The target is a DUF1036 domain-containing protein from Bacillales: MPFKFRNETNLTVWLAAAFYDPTCSSKWRKQGWFRMAPGQIITLWPGPATYSDVYFFARDTNETRKWEGNEYNVVLPLGYMGFSNGLEYYFDRCWGDPNTEPNKIRRGLIGIRATADDFTYPIR

The starting binder is a nanobody: EVQLQASGGGLVQAGGSLRLSCAASGRTSSNSAMAWFRQAPGKEREFVTAINLRDGSTSYTDSVKGRFTISRDNAKNTVYLEMNSLKPEDTAVYYCATNRGRGNPPFYLDDIYNYWGQGTQVTVSS

Computed backbone of the complex, before any changes:
């Protein structure tokens, strides 16, 4: 019963997410940057959508559009700024672990509560 | 929007007590937690304490456990920080912070909070 995102725009979307992870001392994990071509579906996790909340931030490559909320903020690491404005960079760490990267941004999150066991959130 | 007003700071002798207040105004009905952070000159801002506004649970940084108590007054949208047995190392500007949202993210992280008060100075003389 996975938690998924679908890019329903005609843009390349870069997504970062925060979600429950009991192996973290903070109980939360953050991952990104997931590159989503138009129409692409990604799976955040393949197991059941048993946790009540997922937070995310998303933007296109040039930030002409963004999906940003005010349900908390998160610091998101970036890679080398010459590659898609730093978005060509993978991170997977507990929320609260040090962000040692020289480039990083702080962004507001949109909260999602899954309404089904197999859940897909549309990025529109 | 949420606006926070921190007050109650001042000068106190070591061993003394102070009570700080953080009053929230604006759209406060869905605030998830309220927290106190402090910053001494030349140091990074550090977590002091938080109260989860949904379930009332509290957390404290180790150096203030047993000396500081966070509490709230639901009717006034205000939280208090009772500070006892104050030490010179408690000298700092104290900031309150809040956010809205679901779930229980790590409330000890300052990066999660959208709304911050201007701070109130606490000075503990030896």
């Amino acid at each position: 019963m996975p938690f998924k995102f679908r890019n329903e725009t005609n843009l390349t979307v870069w997504l970062a997410a925060a979600f429950y992870d009991p192996t973290c001392s903070s109980k939360w994990r953050k991952q990104g940057w997931f590159r989503m071509a138009p129409g692409q579906i990604i799976t955040l996790w393949p197991g059941p959508a048993t946790y009540s909340d997922v937070y995310f931030f998303a933007r296109d490559t040039n930030e002409t559009r963004k999906w940003e909320g005010n349900e908390y903020n998160v610091v998101l690491p970036l890679g080398y700024m010459g590659f898609s404005n730093g978005l060509e960079y993978y991170f997977d760490r507990c929320w609260g672990d040090p962000n040692t990267e020289p480039n990083k941004i702080r962004r507001g999150l949109i909260g999602i509560r899954a309404t089904a066991d197999d859940f897909t959130y549309p990025i529109r | 929007e949420v606006q926070l007003q921190a007050s109650g700071g001042g000068l106190v002798q070591a061993g003394g007590s102070l009570r700080l207040s953080c009053a929230a105004s604006g759209r406060t009905s869905s605030n998830s937690a309220m927290a106190w952070f402090r910053q001494a000159p030349g140091k990074e801002r550090e977590f002091v304490t938080a109260i989860n506004l949904r379930d009332g649970s509290t957390s404290y940084t180790d150096s203030v456990k047993g000396r500081f108590t966070i509490s709230r007054d639901n009717a006034k949208n205000t939280v208090y920080l009772e500070m006892n047995s104050l030490k010179p190392e408690d000298t700092a500007v104290y900031y309150c912070a809040t956010n809205r949202g679901r779930g229980n993210p790590p409330f000890y992280l300052d990066d999660i909070y959208n709304y911050w008060g201007q701070g109130t100075q606490v000075t503990v003389s030896s």

The site spans target strands carrying Trp28, Tyr55, Glu71 to Val75 and Arg106, plus a loop bearing Trp95. The nanobody engages it mainly through CDR3, which gathers around target Tyr72 with help from Ser32 in CDR1. Numbering is sequential along each chain, with no antibody scheme. Nothing here is measured; every structure and outcome is a prediction.

Q: Would ordering R100K/R102Y/L109D/D111T give me a better binder than I have now?

A: No, a far worse one is predicted. In the starting CDR3, Arg102 forms a salt bridge with target Glu71, and Leu109 rests against target Trp95 and Gly96. Removing that charge and that hydrophobic contact may both hurt, though the variant has no reliable placement on the target.

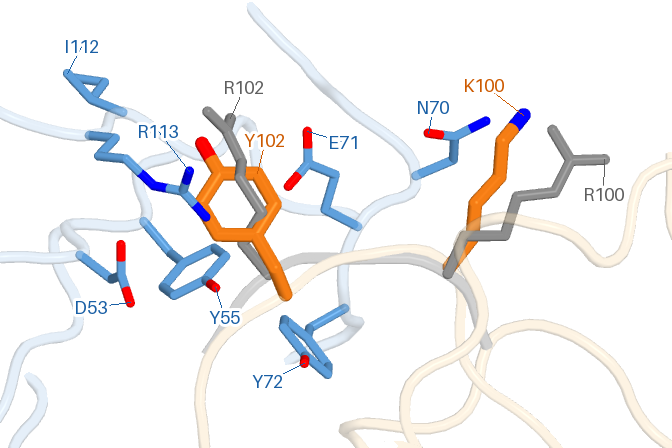
R102Y and R100K near target Tyr55, Glu71 and Tyr72, with old side chains gray, new ones orange and target residues blue. Only one of the repeated predictions is pictured each time, with dashes for its possible hydrogen bonds; some don't hold up in repeat predictions, and the text doesn't count them.

Q: Is the interaction with the target likely to be reinforced by R100N/I112M?

A: No, it is predicted to be badly undermined. Binder Arg100 only grazes the target, but Ile112 nestles against target Tyr72 and Trp95 and pairs its backbone with Asn73. Flexible methionine may brace this spot less well than branched isoleucine.

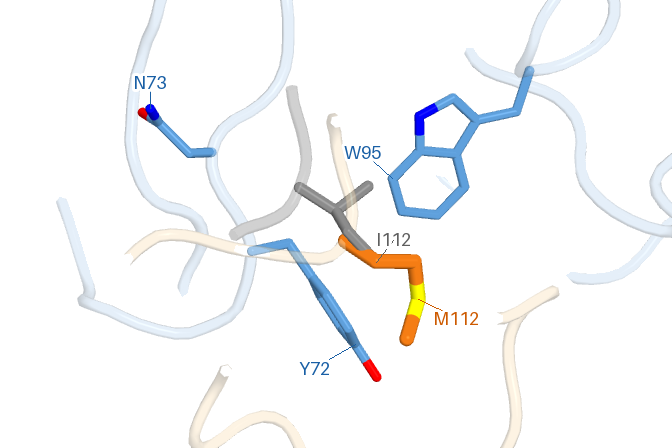
I112M beside target Tyr72, Asn73 and Trp95.

Q: Would S32V/P105I be expected to bind less well than the running best?

A: Yes, much weaker binding is predicted. Binder Ser32 hydrogen-bonds to target Tyr72, which valine's side chain cannot do. Binder Pro105 lies against target Tyr72 and Trp95, where isoleucine may be too bulky.

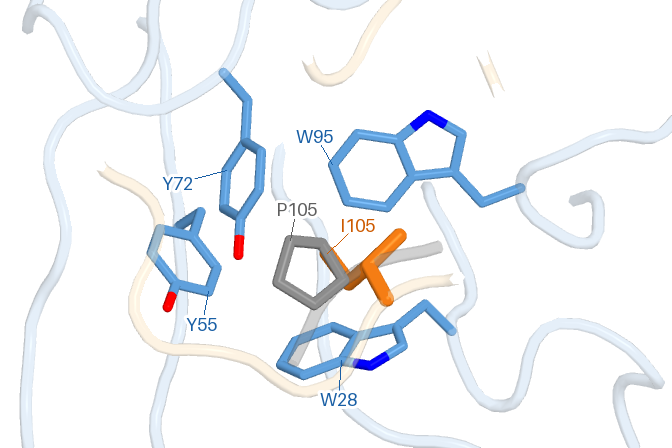
P105I among target Trp28, Tyr55, Tyr72 and Trp95.

Q: In what direction, if any, would R100Q/G101M move binding?

A: Sharply downward, by prediction. The backbone of binder Gly101 hydrogen-bonds to target Tyr72. Glycine permits bends that other residues resist, so methionine may distort CDR3, though the neighbouring swap could also contribute.

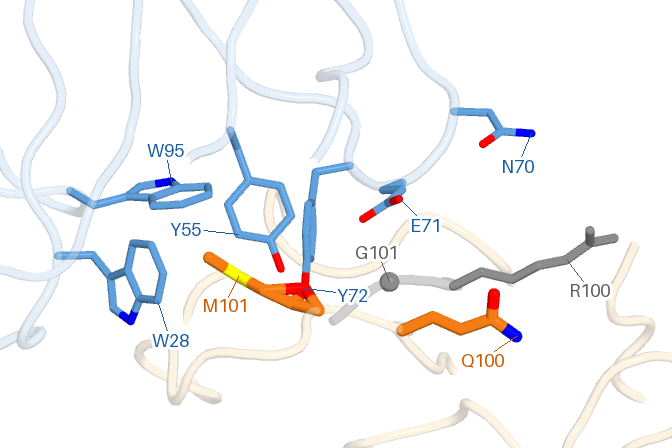
G101M and R100Q near target Tyr55, Asn70, Glu71 and Tyr72.

Q: What verdict would you give R102F/I112Y?

A: Unfavourable; predicted binding falls steeply. Phenylalanine cannot replace the salt bridge from binder Arg102 to target Glu71, and tyrosine may crowd the space binder Ile112 fills beside target Tyr72 and Trp95. The starting design remains the running best.

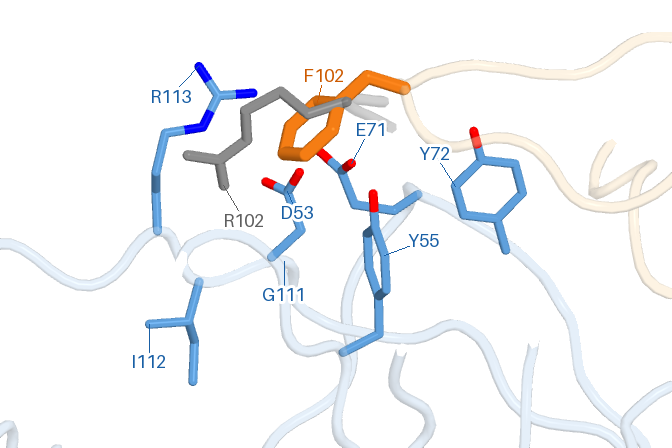
R102F near target Asp53, Tyr55, Glu71 and Gly111.

Q: Would ordering N99A/N104D give me a better binder?

A: Yes, a far better one is predicted, and it becomes the running best. In CDR3, Ala99 keeps asparagine's contact with target Tyr72, Asp104 keeps the backbone hydrogen bond to target Trp28, and Arg100 now settles against target Asn70. Such similar contacts hardly explain so large a gain, and neither swap can claim it alone.

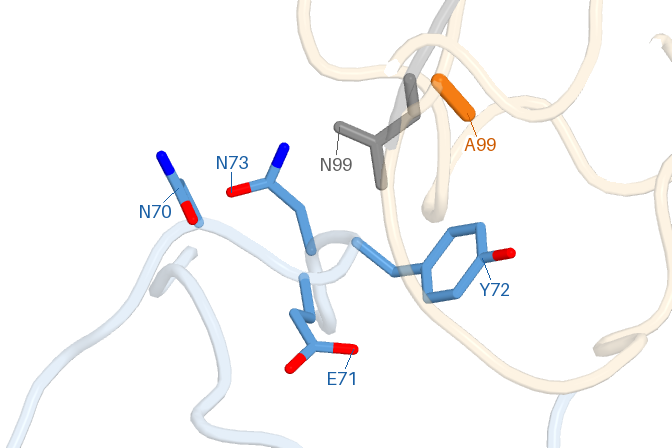
N99A beside target Asn70, Glu71, Tyr72 and Asn73.

Q: Is D104E/L109D likely to reinforce the interaction?

A: No, it is expected to undermine it severely. Binder Glu104 retains the backbone bond to target Trp28, and Gly103 gains one to target Tyr55. Binder Asp109 hydrogen-bonds to the backbone of target Gly96 but loses leucine's contact with Trp95. The new polar bonds may be poor payment for uncovering an aromatic ring.

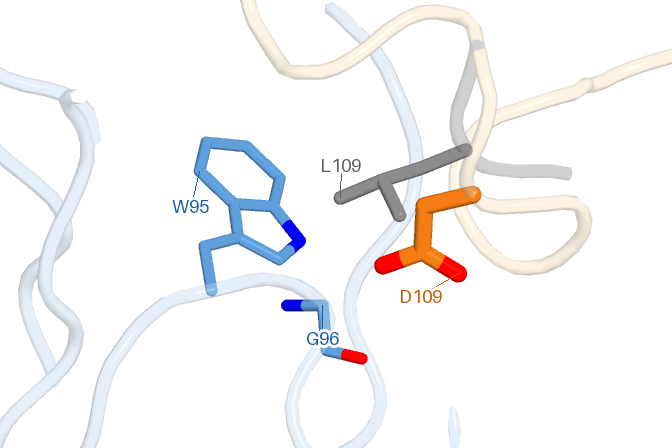
L109D beside target Trp95 and Gly96.

Q: Would P105L/D111Y be expected to bind less well than the running best?

A: Yes, far weaker binding is expected. Binder Asp111 touches target Val75 and bonds through its backbone to target Arg106. Tyrosine there, or leucine in proline's place against target Tyr72 and Trp95, may not fit; no dependable complex emerges to show which.

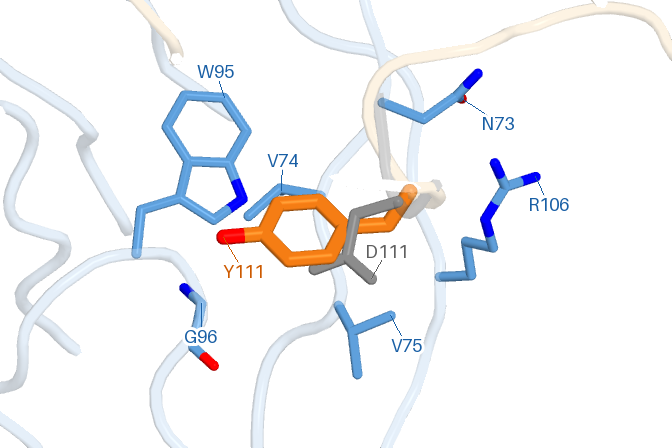
D111Y, laid onto the earlier design's pose, near target Val75, Trp95 and Arg106.

Q: Which way, if any, would S32T/G101N/Y108H/D111N move binding?

A: Far downward, as modelled. The swaps alter binder Ser32 and Gly101, both hydrogen-bonded to target Tyr72, shrink the ring touching target Ser26, and remove a negative charge near target Arg106. Their separate effects cannot be untangled here.

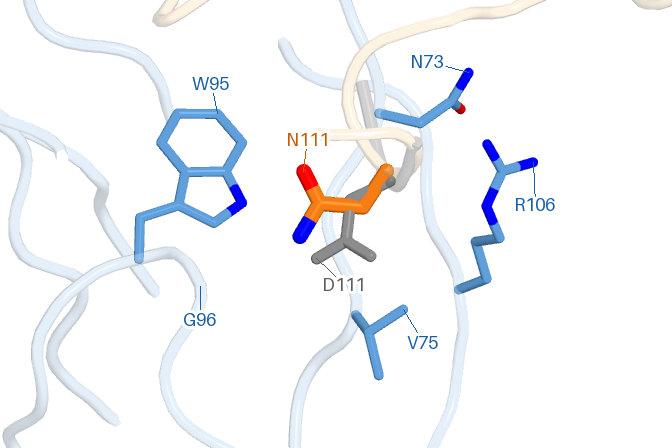
D111N, laid onto the earlier design's pose, near target Asn73, Val75 and Arg106.

Q: What verdict would you give R102K/P106L?

A: Unfavourable; computed binding drops greatly. Lysine keeps the charge but lacks arginine's broad head, which reaches both target Glu71 and the backbone of target Gly111. Leucine, meanwhile, replaces a rigid ring seated against target Ser26, Trp28 and Trp95. Either loss could matter.

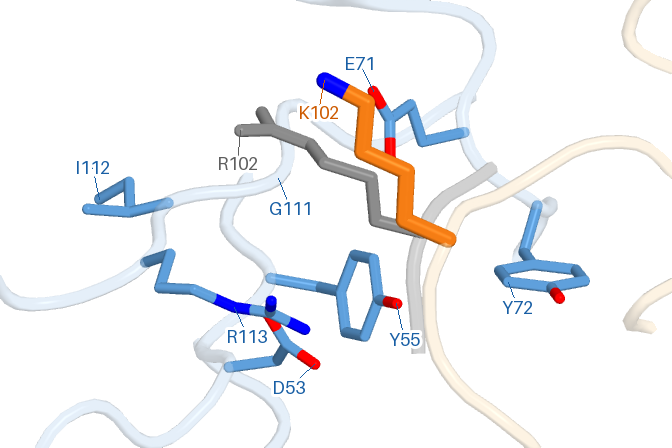
R102K near target Tyr55, Glu71 and Gly111.

Q: Would I get a better binder by ordering G101F/G103Y?

A: No, expect a much worse one. Both binder glycines bring their backbones close enough to hydrogen-bond with target Tyr72, and large rings probably obstruct that approach.

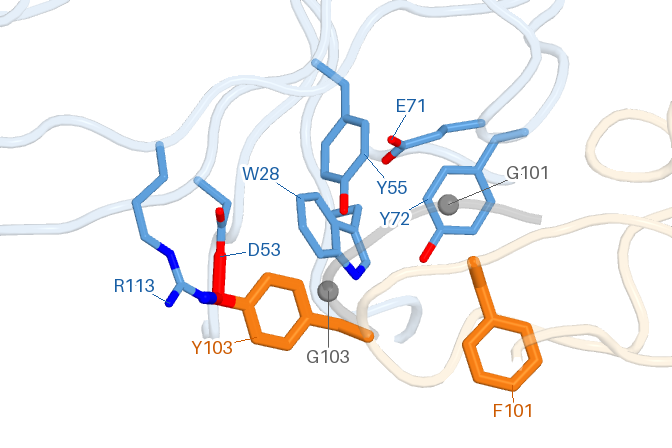
G103Y and G101F near target Trp28, Tyr55 and Tyr72.

Q: Is the interaction likely to be reinforced by G101S/I112P?

A: No, it is predicted to be greatly weakened. Proline has no amide hydrogen and constrains the chain, which could break the backbone pairing of binder position 112 with target Asn73. Serine may also strain the bend at binder position 101.

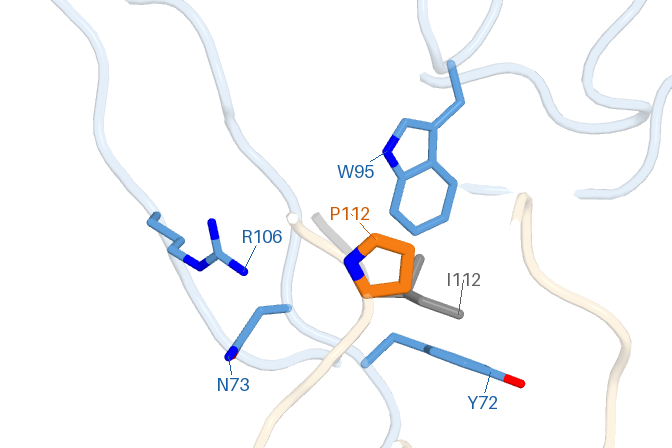
I112P beside target Tyr72, Asn73 and Trp95.

Q: Would P105V/D111E be expected to bind less well than the running best?

A: No; better binding is predicted, and both swaps carry forward. Binder Val105 keeps target Tyr72 and Trp95 and adds Trp28, perhaps fitting where the larger isoleucine and leucine do not. Binder Glu111 preserves aspartate's charge and contacts but reaches further, touching target Val74 and hydrogen-bonding to Trp95 and the Val75 backbone. Elsewhere, binder Gly103 gains a backbone bond to target Tyr55, while Arg102 loses one to target Tyr72. Either swap, or both, could drive the gain.

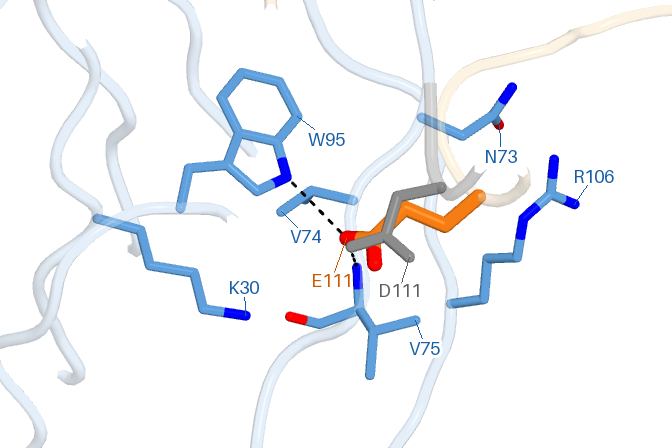
D111E among target Val74, Val75, Trp95 and Arg106.

Q: In what direction, if any, would N31L/A33V/Y108H/D110E move binding?

A: Upward, by prediction, making this the running best. Binder positions 31 and 33 in CDR1 have no lasting target contact before or after. In CDR3, positions 108 and 110 give up faint contacts with target Ser26 and Arg106, respectively, and some contacts with target Asn70 and Glu71 disappear elsewhere. The contacts do not explain this improvement.

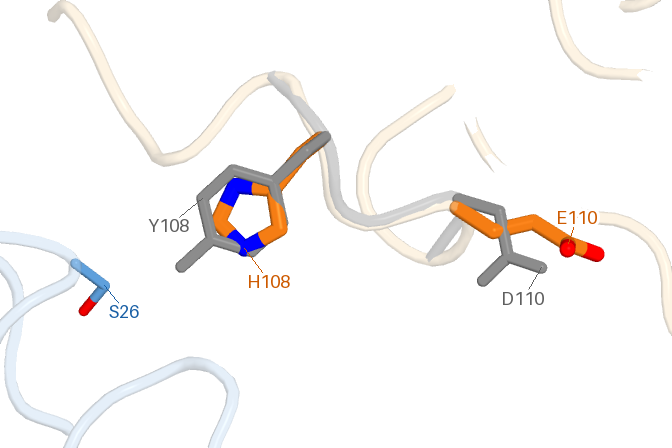
Y108H and D110E with target Ser26.

Q: What verdict would you give G101A/Y113M?

A: Unfavourable; expected binding goes far down. Both binder positions work through their backbones, Gly101 with target Tyr72 and Tyr113 with target Arg106. Even a methyl group may be too much at 101, or the tyrosine may help support the loop.

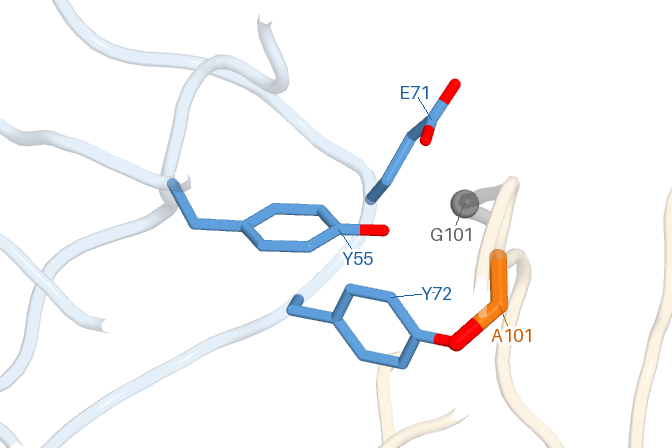
G101A near target Tyr55, Glu71 and Tyr72.

Q: Would ordering G101S/F107L give me a better binder than I have now?

A: No, a far worse one is predicted. Binder Gly101 and Phe107 both meet target Tyr72. The swaps remove glycine's flexibility and an aromatic partner for that ring, and either could unsettle CDR3.

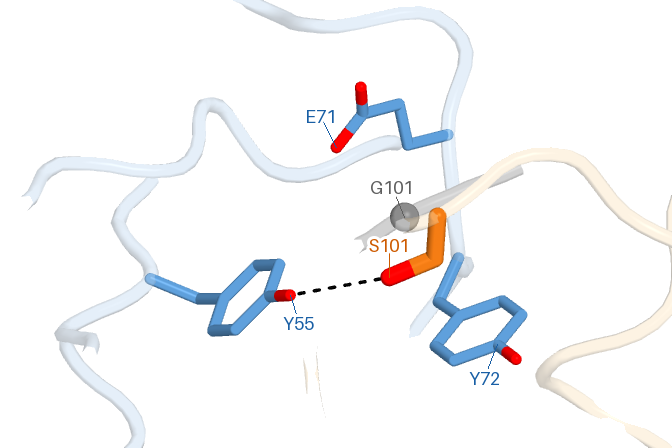
G101S near target Tyr55, Glu71 and Tyr72.

The best design overall, predicted to bind far better than the start, carries N31L/A33V/N99A/N104D/P105V/Y108H/D110E/D111E: EVQLQASGGGLVQAGGSLRLSCAASGRTSSLSVMAWFRQAPGKEREFVTAINLRDGSTSYTDSVKGRFTISRDNAKNTVYLEMNSLKPEDTAVYYCATARGRGDVPFHLEEIYNYWGQGTQVTVSS

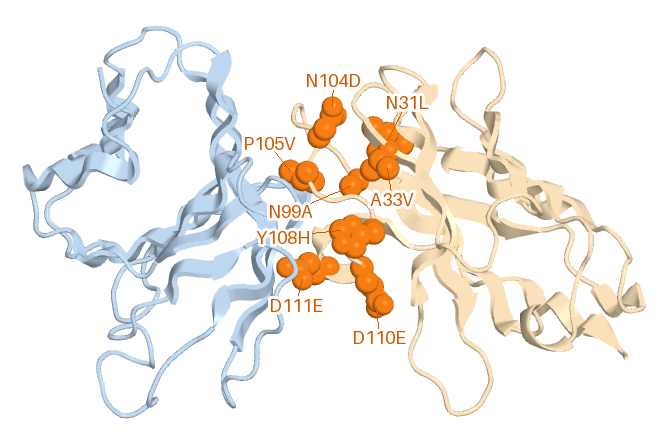
The whole final complex, with the target pale blue, the binder pale orange and side chains that differ from the start as orange spheres.

The predictions favour a binder whose CDR3 fits closely around target Tyr72, Trp95 and Trp28. That means compact nonpolar side chains at Ala99, Val105 and Pro106, with larger hydrophobic ones at Phe107, Leu109 and Ile112. For polar anchors, they favour binder Ser32 facing target Tyr72, Arg102 facing target Glu71, and Glu111 reaching target Val75 and Trp95. Binder Gly101, Gly103, Asp104, Ile112 and Tyr113 supply backbone hydrogen bonds, so the loop's shape probably matters alongside its chemistry.

Because the swaps always come in groups, each single-position lesson is an inference. With that caution, the predictions argue against adding side chains to those glycines, replacing binder Arg102 or Ile112, going larger than valine at binder position 105, putting an acid at 109, or removing the acid at 111.